Antibody variants against a Streptomyces acyl carrier protein

The antibody covers a largely helical surface of this acyl carrier protein, where aromatic and aliphatic side chains lie among acidic ones. All structures and binding outcomes here are computed, and none has been measured.

Target: MSIPPEYLPDSIDQVDPAAVLAMVSEVLGIDVPVDGTFIGHGGDSFNAVVLIFRIHEAWGVEMDLLTVLNSTPNGIIQALNAALAEIQR

Starting antibody: VH: EVQLVESGGALVQPGRSLRLSCAASGFTFNFDSRHWVRQAPGKGLEWVSGISGLSGRTGYADSVKGRFTISRDNAKNSLYLQVNSLRAEDTALYYCVKVDVGHDLPSRKLIVRDYWGQGTLVTVSS VL: DIVMTQFPLSLPVTPGEPASISCRSSQSLSSLAGFSLLDWYLQKPGQSPQLLIYLGSIRASGVPDRFSGSGSGTDFTLKISRVEAEDVGVYYCMQSIGPRTFGQGTRLEIK

Structure prediction before any mutation:
Amino acid sequence: MSIPPEYLPDSIDQVDPAAVLAMVSEVLGIDVPVDGTFIGHGGDSFNAVVLIFRIHEAWGVEMDLLTVLNSTPNGIIQALNAALAEIQR
Amino acid sequence: EVQLVESGGALVQPGRSLRLSCAASGFTFNFDSRHWVRQAPGKGLEWVSGISGLSGRTGYADSVKGRFTISRDNAKNSLYLQVNSLRAEDTALYYCVKVDVGHDLPSRKLIVRDYWGQGTLVTVSS
Amino acid sequence: DIVMTQFPLSLPVTPGEPASISCRSSQSLSSLAGFSLLDWYLQKPGQSPQLLIYLGSIRASGVPDRFSGSGSGTDFTLKISRVEAEDVGVYYCMQSIGPRTFGQGTRLEIK
């Protein structure tokens, strides 16, 4: 459950959903919507590894391979936000 | 062609501060992590600090925690290192490093490139 | 911090002969995706370091195929099948699973 934008404390980072969608789309070579799983959009383990590396460079967190493969872009965004909140705690 | 140029190194007394800068030119992606790596004269490489491309998440070597602060300005393609409370052991050539992660779909290759500047020399001497 | 230990620290080699450099980490460098977060760098005399190998075994662009990386977990090896004069310099392994750390370096020299 996300906090409304006007109430976010300065110490909590929320990823830009557009940046995640752009990255997933670039990794897959297609424009993807926010739903439908990574596998459902034609992603395989190679694409997922590329995304894991790209996410690590951009946000400093390591995503789980099976999580990436089985998640929607929205699910990836939620997992990223959770991972960033955990590190910052 | 991606190029990194460091600046701000100087000869200073212990306890003083400097701000190191790194300007990137050529085609760059804002998603890339940036790093500072130093090399004391005649010694090996030591990673100092890194910053993520988008989240701004930072990391520091234990030897510099609390004294050094990394930051980036993506609009200016620039990386900074504020170096405070300098000690003799901080004497080194400070390199700016940019890590690019890409891929090639037809060949199914993950492609990693890194770029290093020439370094800027910090000398801490009484 | 993860300690990276290289062997040997000095490596004199006759041109045309093979060379082998070992790197050991104080803990496993395997990520959740199963890849080794271990890179190899070469610093030629008077130059900035350059990436040779990433993810334990993948050659960086432009790196000749006489360079190869292998290993997993805590033990890694860089091999040069036939050393050339241009290969002179200091070789470093680096881990990136945590805050990055380098090995001490291996100085490769022509004898």
């Amino acid at each position: 459950m996300s906090i409304p934008p006007e109430y976010l404390p300065d110490s909590i980072d929320q990823v830009d959903p557009a940046a995640v969608l752009a990255m997933v789309s670039e990794v897959l070579g297609i424009d993807v919507p926010v739903d439908g799983t990574f596998i459902g959009h034609g992603g395989d383990s190679f694409n997922a590894v590329v995304l894991i590396f790209r996410i690590h460079e951009a946000w400093g967190v390591e995503m789980d391979l099976l999580t990436v493969l089985n998640s929607t872009p929205n699910g990836i965004i939620q997992a990223l936000n959770a991972a960033l909140a955990e590190i910052q705690r | 062609e991606v190029q990194l140029v460091e600046s701000g190194g100087a000869l200073v007394q212990p306890g003083r501060s400097l701000r190191l800068s790194c300007a990137a030119s050529g085609f760059t992606f804002n998603f890339d992590s940036r790093h500072w790596v130093r090399q004391a004269p005649g010694k090996g490489l030591e990673w100092v600090s890194g910053i993520s491309g988008l989240s701004g998440r930072t990391g520091y070597a234990d030897s510099v925690k609390g004294r050094f602060t990394i930051s980036r300005d993506n609009a200016k393609n620039s990386l900074y290192l504020q170096v405070n409370s300098l000690r003799a052991e901080d004497t080194a050539l400070y390199y700016c490093v940019k890590v690019d992660v890409g891929h090639d779909l037809p060949s199914r290759k993950l492609i990693v490139r890194d770029y290093w500047g020439q370094g800027t020399l910090v000398t801490v001497s009484s | 911090d993860i300690v990276m230990t290289q062997f040997p620290l000095s490596l004199p080699v006759t041109p045309g002969e093979p060379a082998s450099i070992s790197c050991r980490s104080s803990q496993s460098l395997s990520s959740l995706a199963g890849f080794s977060l271990l890179d190899w760098y070469l610093q030629k005399p008077g130059q900035s370091p350059q990436l040779l190998i990433y993810l334990g075994s993948i050659r960086a662009s432009g790196v000749p195929d006489r360079f190869s990386g292998s290993g997993s977990g805590t033990d890694f090896t860089l091999k040069i099948s036939r050393v050339e004069a241009e290969d002179v310099g200091v070789y470093y392994c680096m881990q990136s699973i945590g805050p990055r750390t380098f090995g001490q370096g291996t100085r490769l020299e022509i004898k």

Numbering runs sequentially along each chain. Antibody residues are labelled heavy-chain or light-chain, and the residues they contact are the target's. Each variant is built on and compared with the reference, the best design so far.

1. Heavy-chain S52, in CDR-H2, rests against W59. Would S to T at position 52 give weaker or stronger predicted binding? Stronger, most likely, and this becomes the reference. Threonine keeps that contact, perhaps fitting the ring better with its extra methyl, and heavy-chain V101 gains F53.

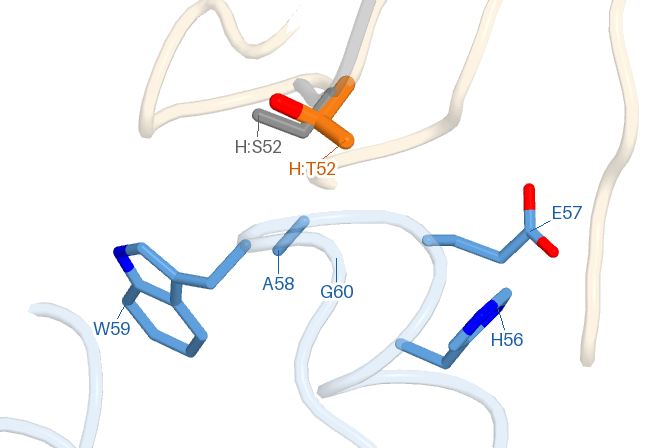
Heavy-chain S to T at position 52 near W59, with the old side chain gray, the new orange and target residues blue. Each close-up shows one of several predicted models, with close polar atoms joined by dashes; the text counts only contacts that most of the models share.

2. Heavy-chain G102 grazes V50, heavy-chain L105 grazes the V27 and F46 area, and light-chain L32 packs and hydrogen-bonds with E62. Is the target predicted to be held less tightly after G to Y at position 102, L to S at 105 and L to N at 32? Yes, far less. No reliable pose emerges, so no single mutation can be blamed.

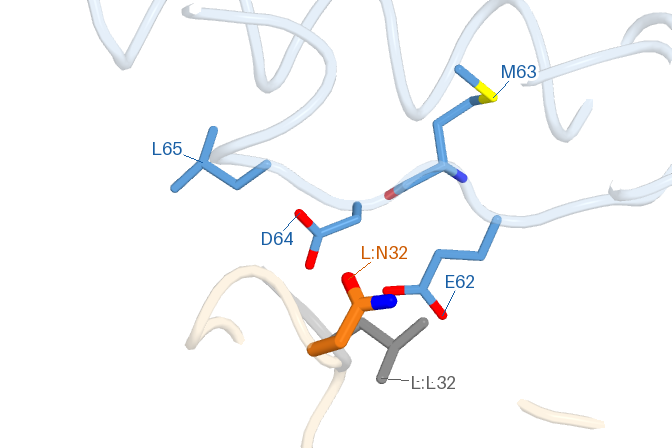
Light-chain L to N at position 32 near E62 and L65.

3. Heavy-chain H103, in CDR-H3, hydrogen-bonds to the E26 and V27 backbone and touches V27, F46 and V50. Is H to Y at position 103 predicted to bind better, worse or the same? Worse. Tyrosine retains only V27 and V50, and light-chain R100 loses its salt bridge to E57. The larger ring may sit awkwardly in this setting.

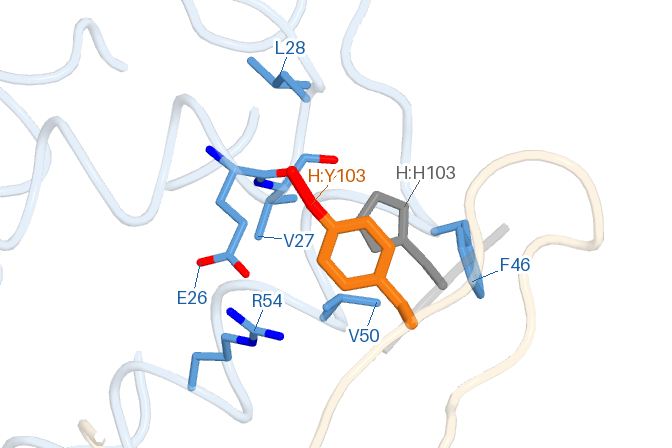
Heavy-chain H to Y at position 103 near E26, V27 and V50.

4. Heavy-chain T52 and S55 touch W59, the serine also hydrogen-bonding to the A58 and W59 backbone, while heavy-chain L105 makes glancing contacts. Would T to V at position 52, S to Y at 55 and L to E at 105 weaken or strengthen modelled binding? Weaken it greatly, leaving no dependable pose. Crowding near W59 or the added charge could be responsible.

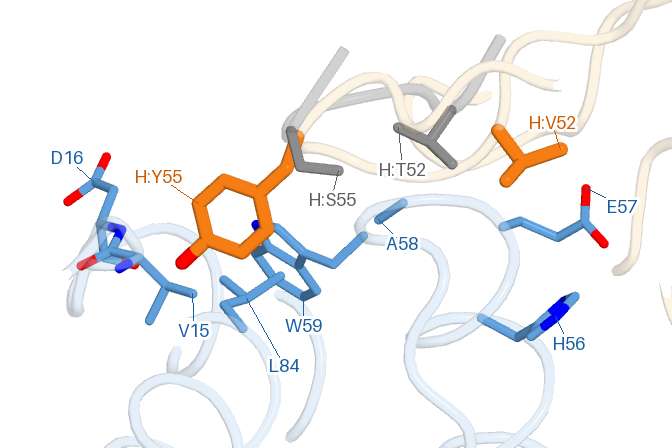
Heavy-chain S to Y at position 55 and T to V at 52, overlaid on the reference pose near A58 and W59.

5. Heavy-chain F31 touches M23 and shares a backbone hydrogen bond with A58, heavy-chain V99 touches E57, and heavy-chain V112 has no steady partner. Is looser binding expected after F to Y at position 31, V to T at 99 and V to I at 112? No, tighter, and all three are carried forward. Tyrosine preserves the old contacts, threonine only brushes E57, and isoleucine reaches F53. That hydrophobic contact may help, though it is not tested alone.

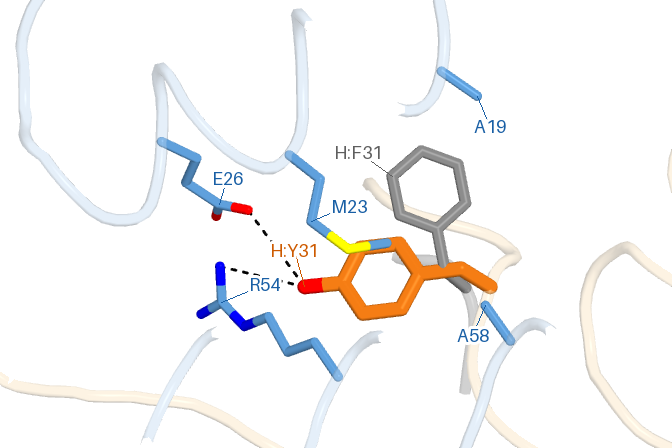
Heavy-chain F to Y at position 31 near M23 and A58.

6. Heavy-chain L54 and S55 touch W59 and hydrogen-bond to the A58 backbone, and heavy-chain I112 touches F53. Do L to T at position 54, S to D at 55 and I to S at 112 leave predicted binding better, worse or unchanged? Much worse. The pose shifts, and although threonine hydrogen-bonds to W59, both A58 bonds and the isoleucine's F53 contact vanish. These polar replacements probably suit the hydrophobic surfaces poorly.

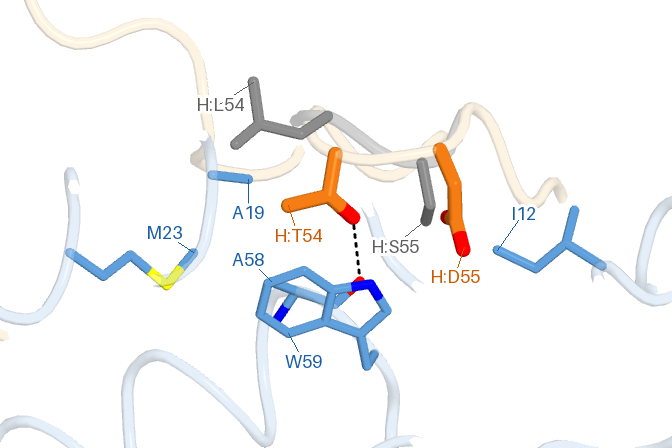
Heavy-chain S to D at position 55 and L to T at 54 near A58 and W59, with the reference overlaid on the variant's pose.

7. Heavy-chain Y31 contacts M23 and A58, heavy-chain S33 hydrogen-bonds to E57, and heavy-chain R57 contacts G60 and I87. Would Y to N at position 31, S to I at 33 and R to Y at 57 bind more weakly or strongly in the model? Far more weakly, with no credible pose. Losing the serine hydroxyl is one possible cause.

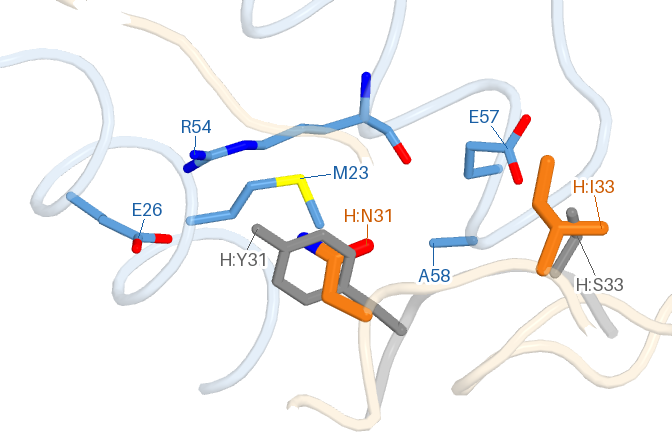
Heavy-chain Y to N at position 31 and S to I at 33, overlaid on the reference pose near M23 and E57.

8. Heavy-chain H103 now hydrogen-bonds to the E26 backbone and touches E26, V27, F46 and V50. On this reference, does H to Y at position 103 loosen predicted binding? Yes. Tyrosine keeps only F46 and V50, and heavy-chain V101 loses E57. The missing hydrogen bond may again matter.

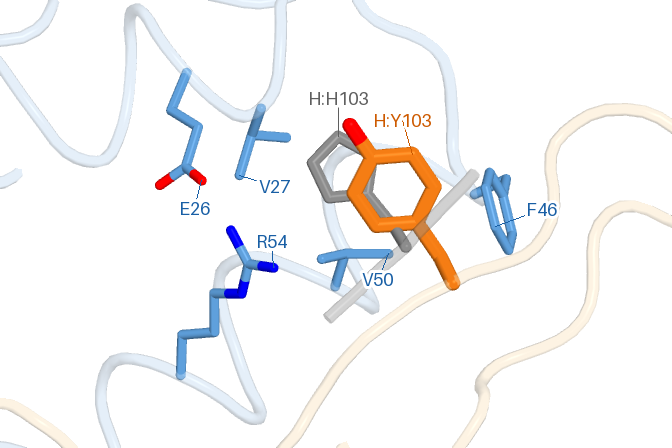
Heavy-chain H to Y at position 103 near E26, F46 and V50.

9. Heavy-chain F29 touches E26, heavy-chain T52 touches W59, and light-chain F35 touches V49 and F53. Is predicted binding better, worse or the same with F to L at position 29, T to R at 52 and F to Y at 35? Worse. Leucine loses E26, tyrosine keeps both partners, and arginine extends to H56 and G60. The pose shifts, possibly to accommodate that long side chain.

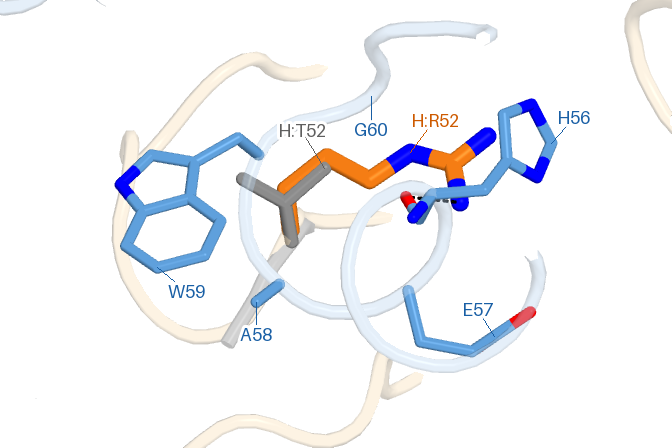
Heavy-chain T to R at position 52 near H56, W59 and G60.

10. Heavy-chain S33, in CDR-H1, hydrogen-bonds to E57 through both backbone and side chain. Would S to Y at position 33 weaken or strengthen computed binding? Weaken it, most likely. The backbone bond survives, but packing replaces the side-chain bond, suggesting that the glutamate prefers a hydroxyl on a short side chain.

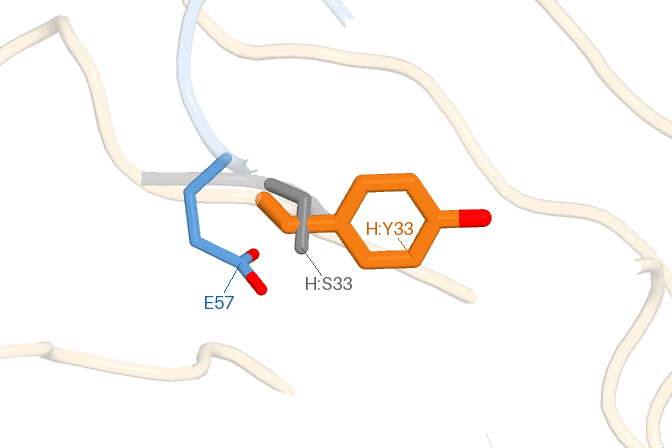
Heavy-chain S to Y at position 33 beside E57.

11. Heavy-chain D104 skims F46, light-chain S31 and L32 hydrogen-bond to E62, and the leucine packs against I52, F53, H56 and E62. Is a looser hold expected after D to E at position 104, S to A at 31 and L to Y at 32? Yes, much looser. With no trustworthy pose, contacts cannot explain why.

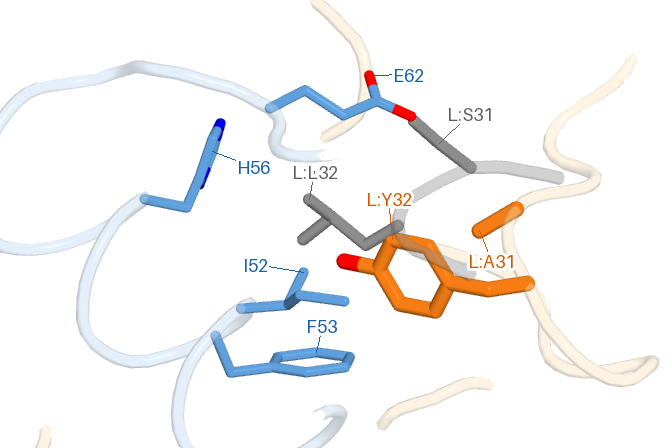
Light-chain L to Y at position 32 and S to A at 31, overlaid on the reference pose near F53 and E62.

12. Heavy-chain T52 touches W59, heavy-chain H103 spans E26 to V50, and light-chain S31 hydrogen-bonds to E62. Are T to N at position 52, H to E at 103 and S to K at 31 together better, worse or neutral for predicted binding? Far worse. The pose shifts, leaving asparagine on A58, glutamate on F46 and lysine on E62. A negative charge may be unwelcome between E26 and hydrophobic residues.

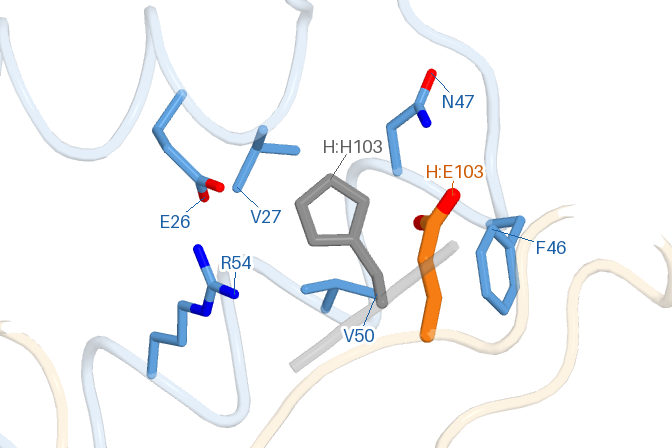
Heavy-chain H to E at position 103 near E26 and F46.

13. Heavy-chain S55 hydrogen-bonds to the A58 and W59 backbone, heavy-chain G102 grazes R54, and light-chain L32 lies against I52, F53, H56 and E62. Would S to A at position 55, G to M at 102 and L to N at 32 give weaker or stronger modelled binding? Weaker. Alanine loses the W59 bond, methionine adds no contact, and asparagine holds only E62. Either loss could contribute.

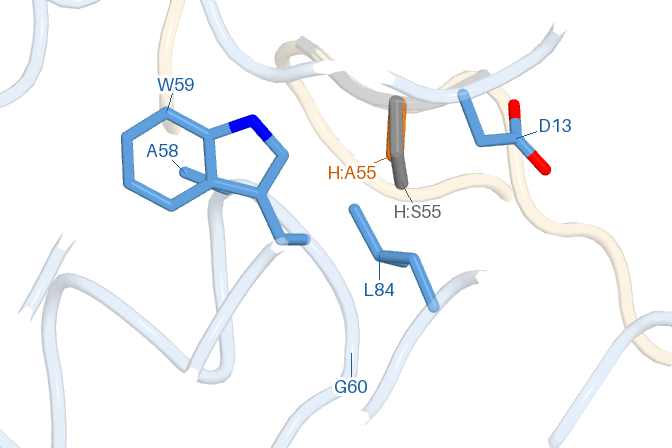
Heavy-chain S to A at position 55 near A58 and W59.

14. Heavy-chain H103 contacts E26, V27, F46 and V50, light-chain S31 hydrogen-bonds to E62, and light-chain S36 has no steady partner. Will predicted binding loosen after H to Y at position 103, S to K at 31 and S to N at 36? No, it tightens, making this the reference. Tyrosine now keeps the E26 backbone bond, lysine touches E62, asparagine makes no steady contact, and heavy-chain F29 gains M23 and R54. Since tyrosine alone is unfavorable, one or both light-chain mutations apparently change how it fits.

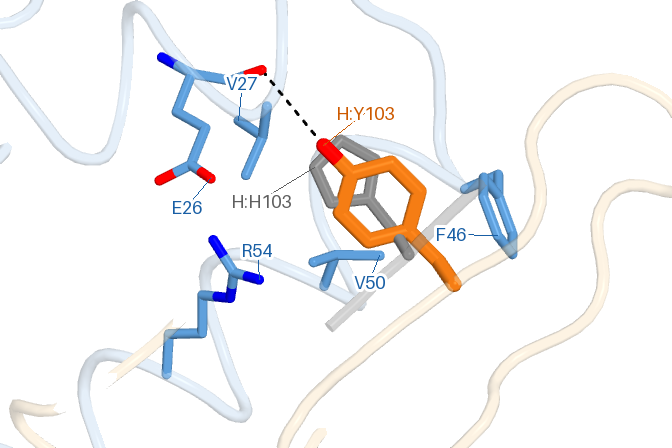
Heavy-chain H to Y at position 103 near E26, F46 and V50.

15. Light-chain L32, in CDR-L1, touches I52, F53, H56 and E62, with a backbone hydrogen bond to E62. Is L to Y at position 32 predicted to be better, worse or the same? Much worse. Tyrosine retains only I52 and F53, and the pose shifts, suggesting the ring is too bulky. A new salt bridge from light-chain K31 to E62 does not compensate.

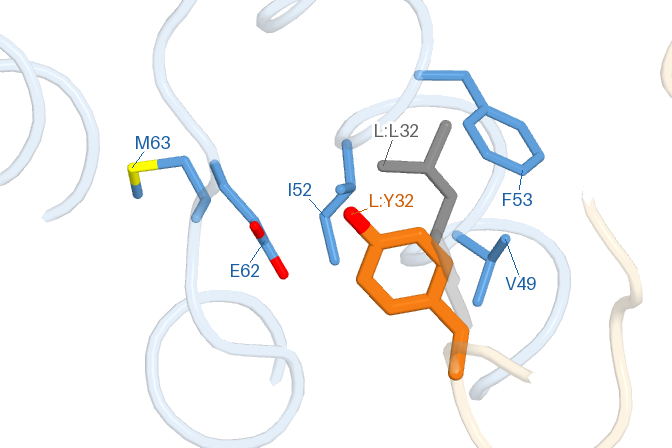
Light-chain L to Y at position 32 near I52, F53 and E62, with the reference overlaid on the variant's pose.

Variant 14 is the best overall, predicted to bind far better than the starting antibody.

Final antibody: VH: EVQLVESGGALVQPGRSLRLSCAASGFTFNYDSRHWVRQAPGKGLEWVSGITGLSGRTGYADSVKGRFTISRDNAKNSLYLQVNSLRAEDTALYYCVKTDVGYDLPSRKLIIRDYWGQGTLVTVSS VL: DIVMTQFPLSLPVTPGEPASISCRSSQSLSKLAGFNLLDWYLQKPGQSPQLLIYLGSIRASGVPDRFSGSGSGTDFTLKISRVEAEDVGVYYCMQSIGPRTFGQGTRLEIK

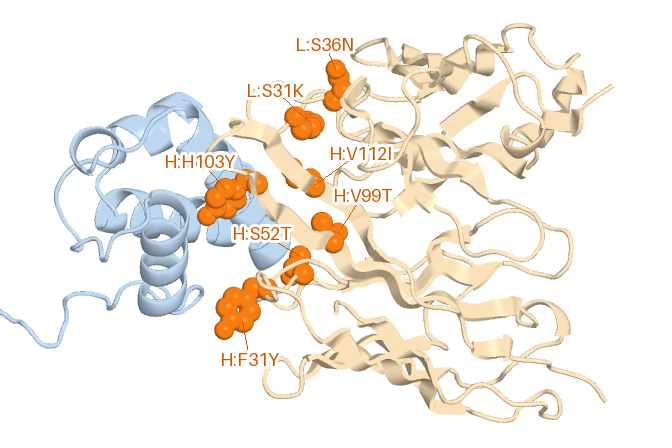
The final complex, with the target pale blue, the antibody pale orange and mutated side chains as orange spheres.

The predictions favor hydrogen bonds along target residues E57 to W59, supplied by small heavy-chain S33, G53 and S55, with heavy-chain T52 and L54 against W59. Target F53 suits hydrophobic partners, including heavy-chain I112 and light-chain L32 and F35. Heavy-chain Y31 covers M23, while heavy-chain R108 and light-chain R100 pair with D44 and E57. Heavy-chain position 103 favors a ring that packs on F46 and V50 while hydrogen-bonding to the E26 backbone, with tyrosine succeeding only alongside light-chain K31 and N36.

The clearest substitutions to avoid are tyrosines at heavy-chain position 33 and light-chain position 32. Acidic residues at heavy-chain positions 55, 103 and 105 also look unfavorable, although they are tested only in combination with other mutations.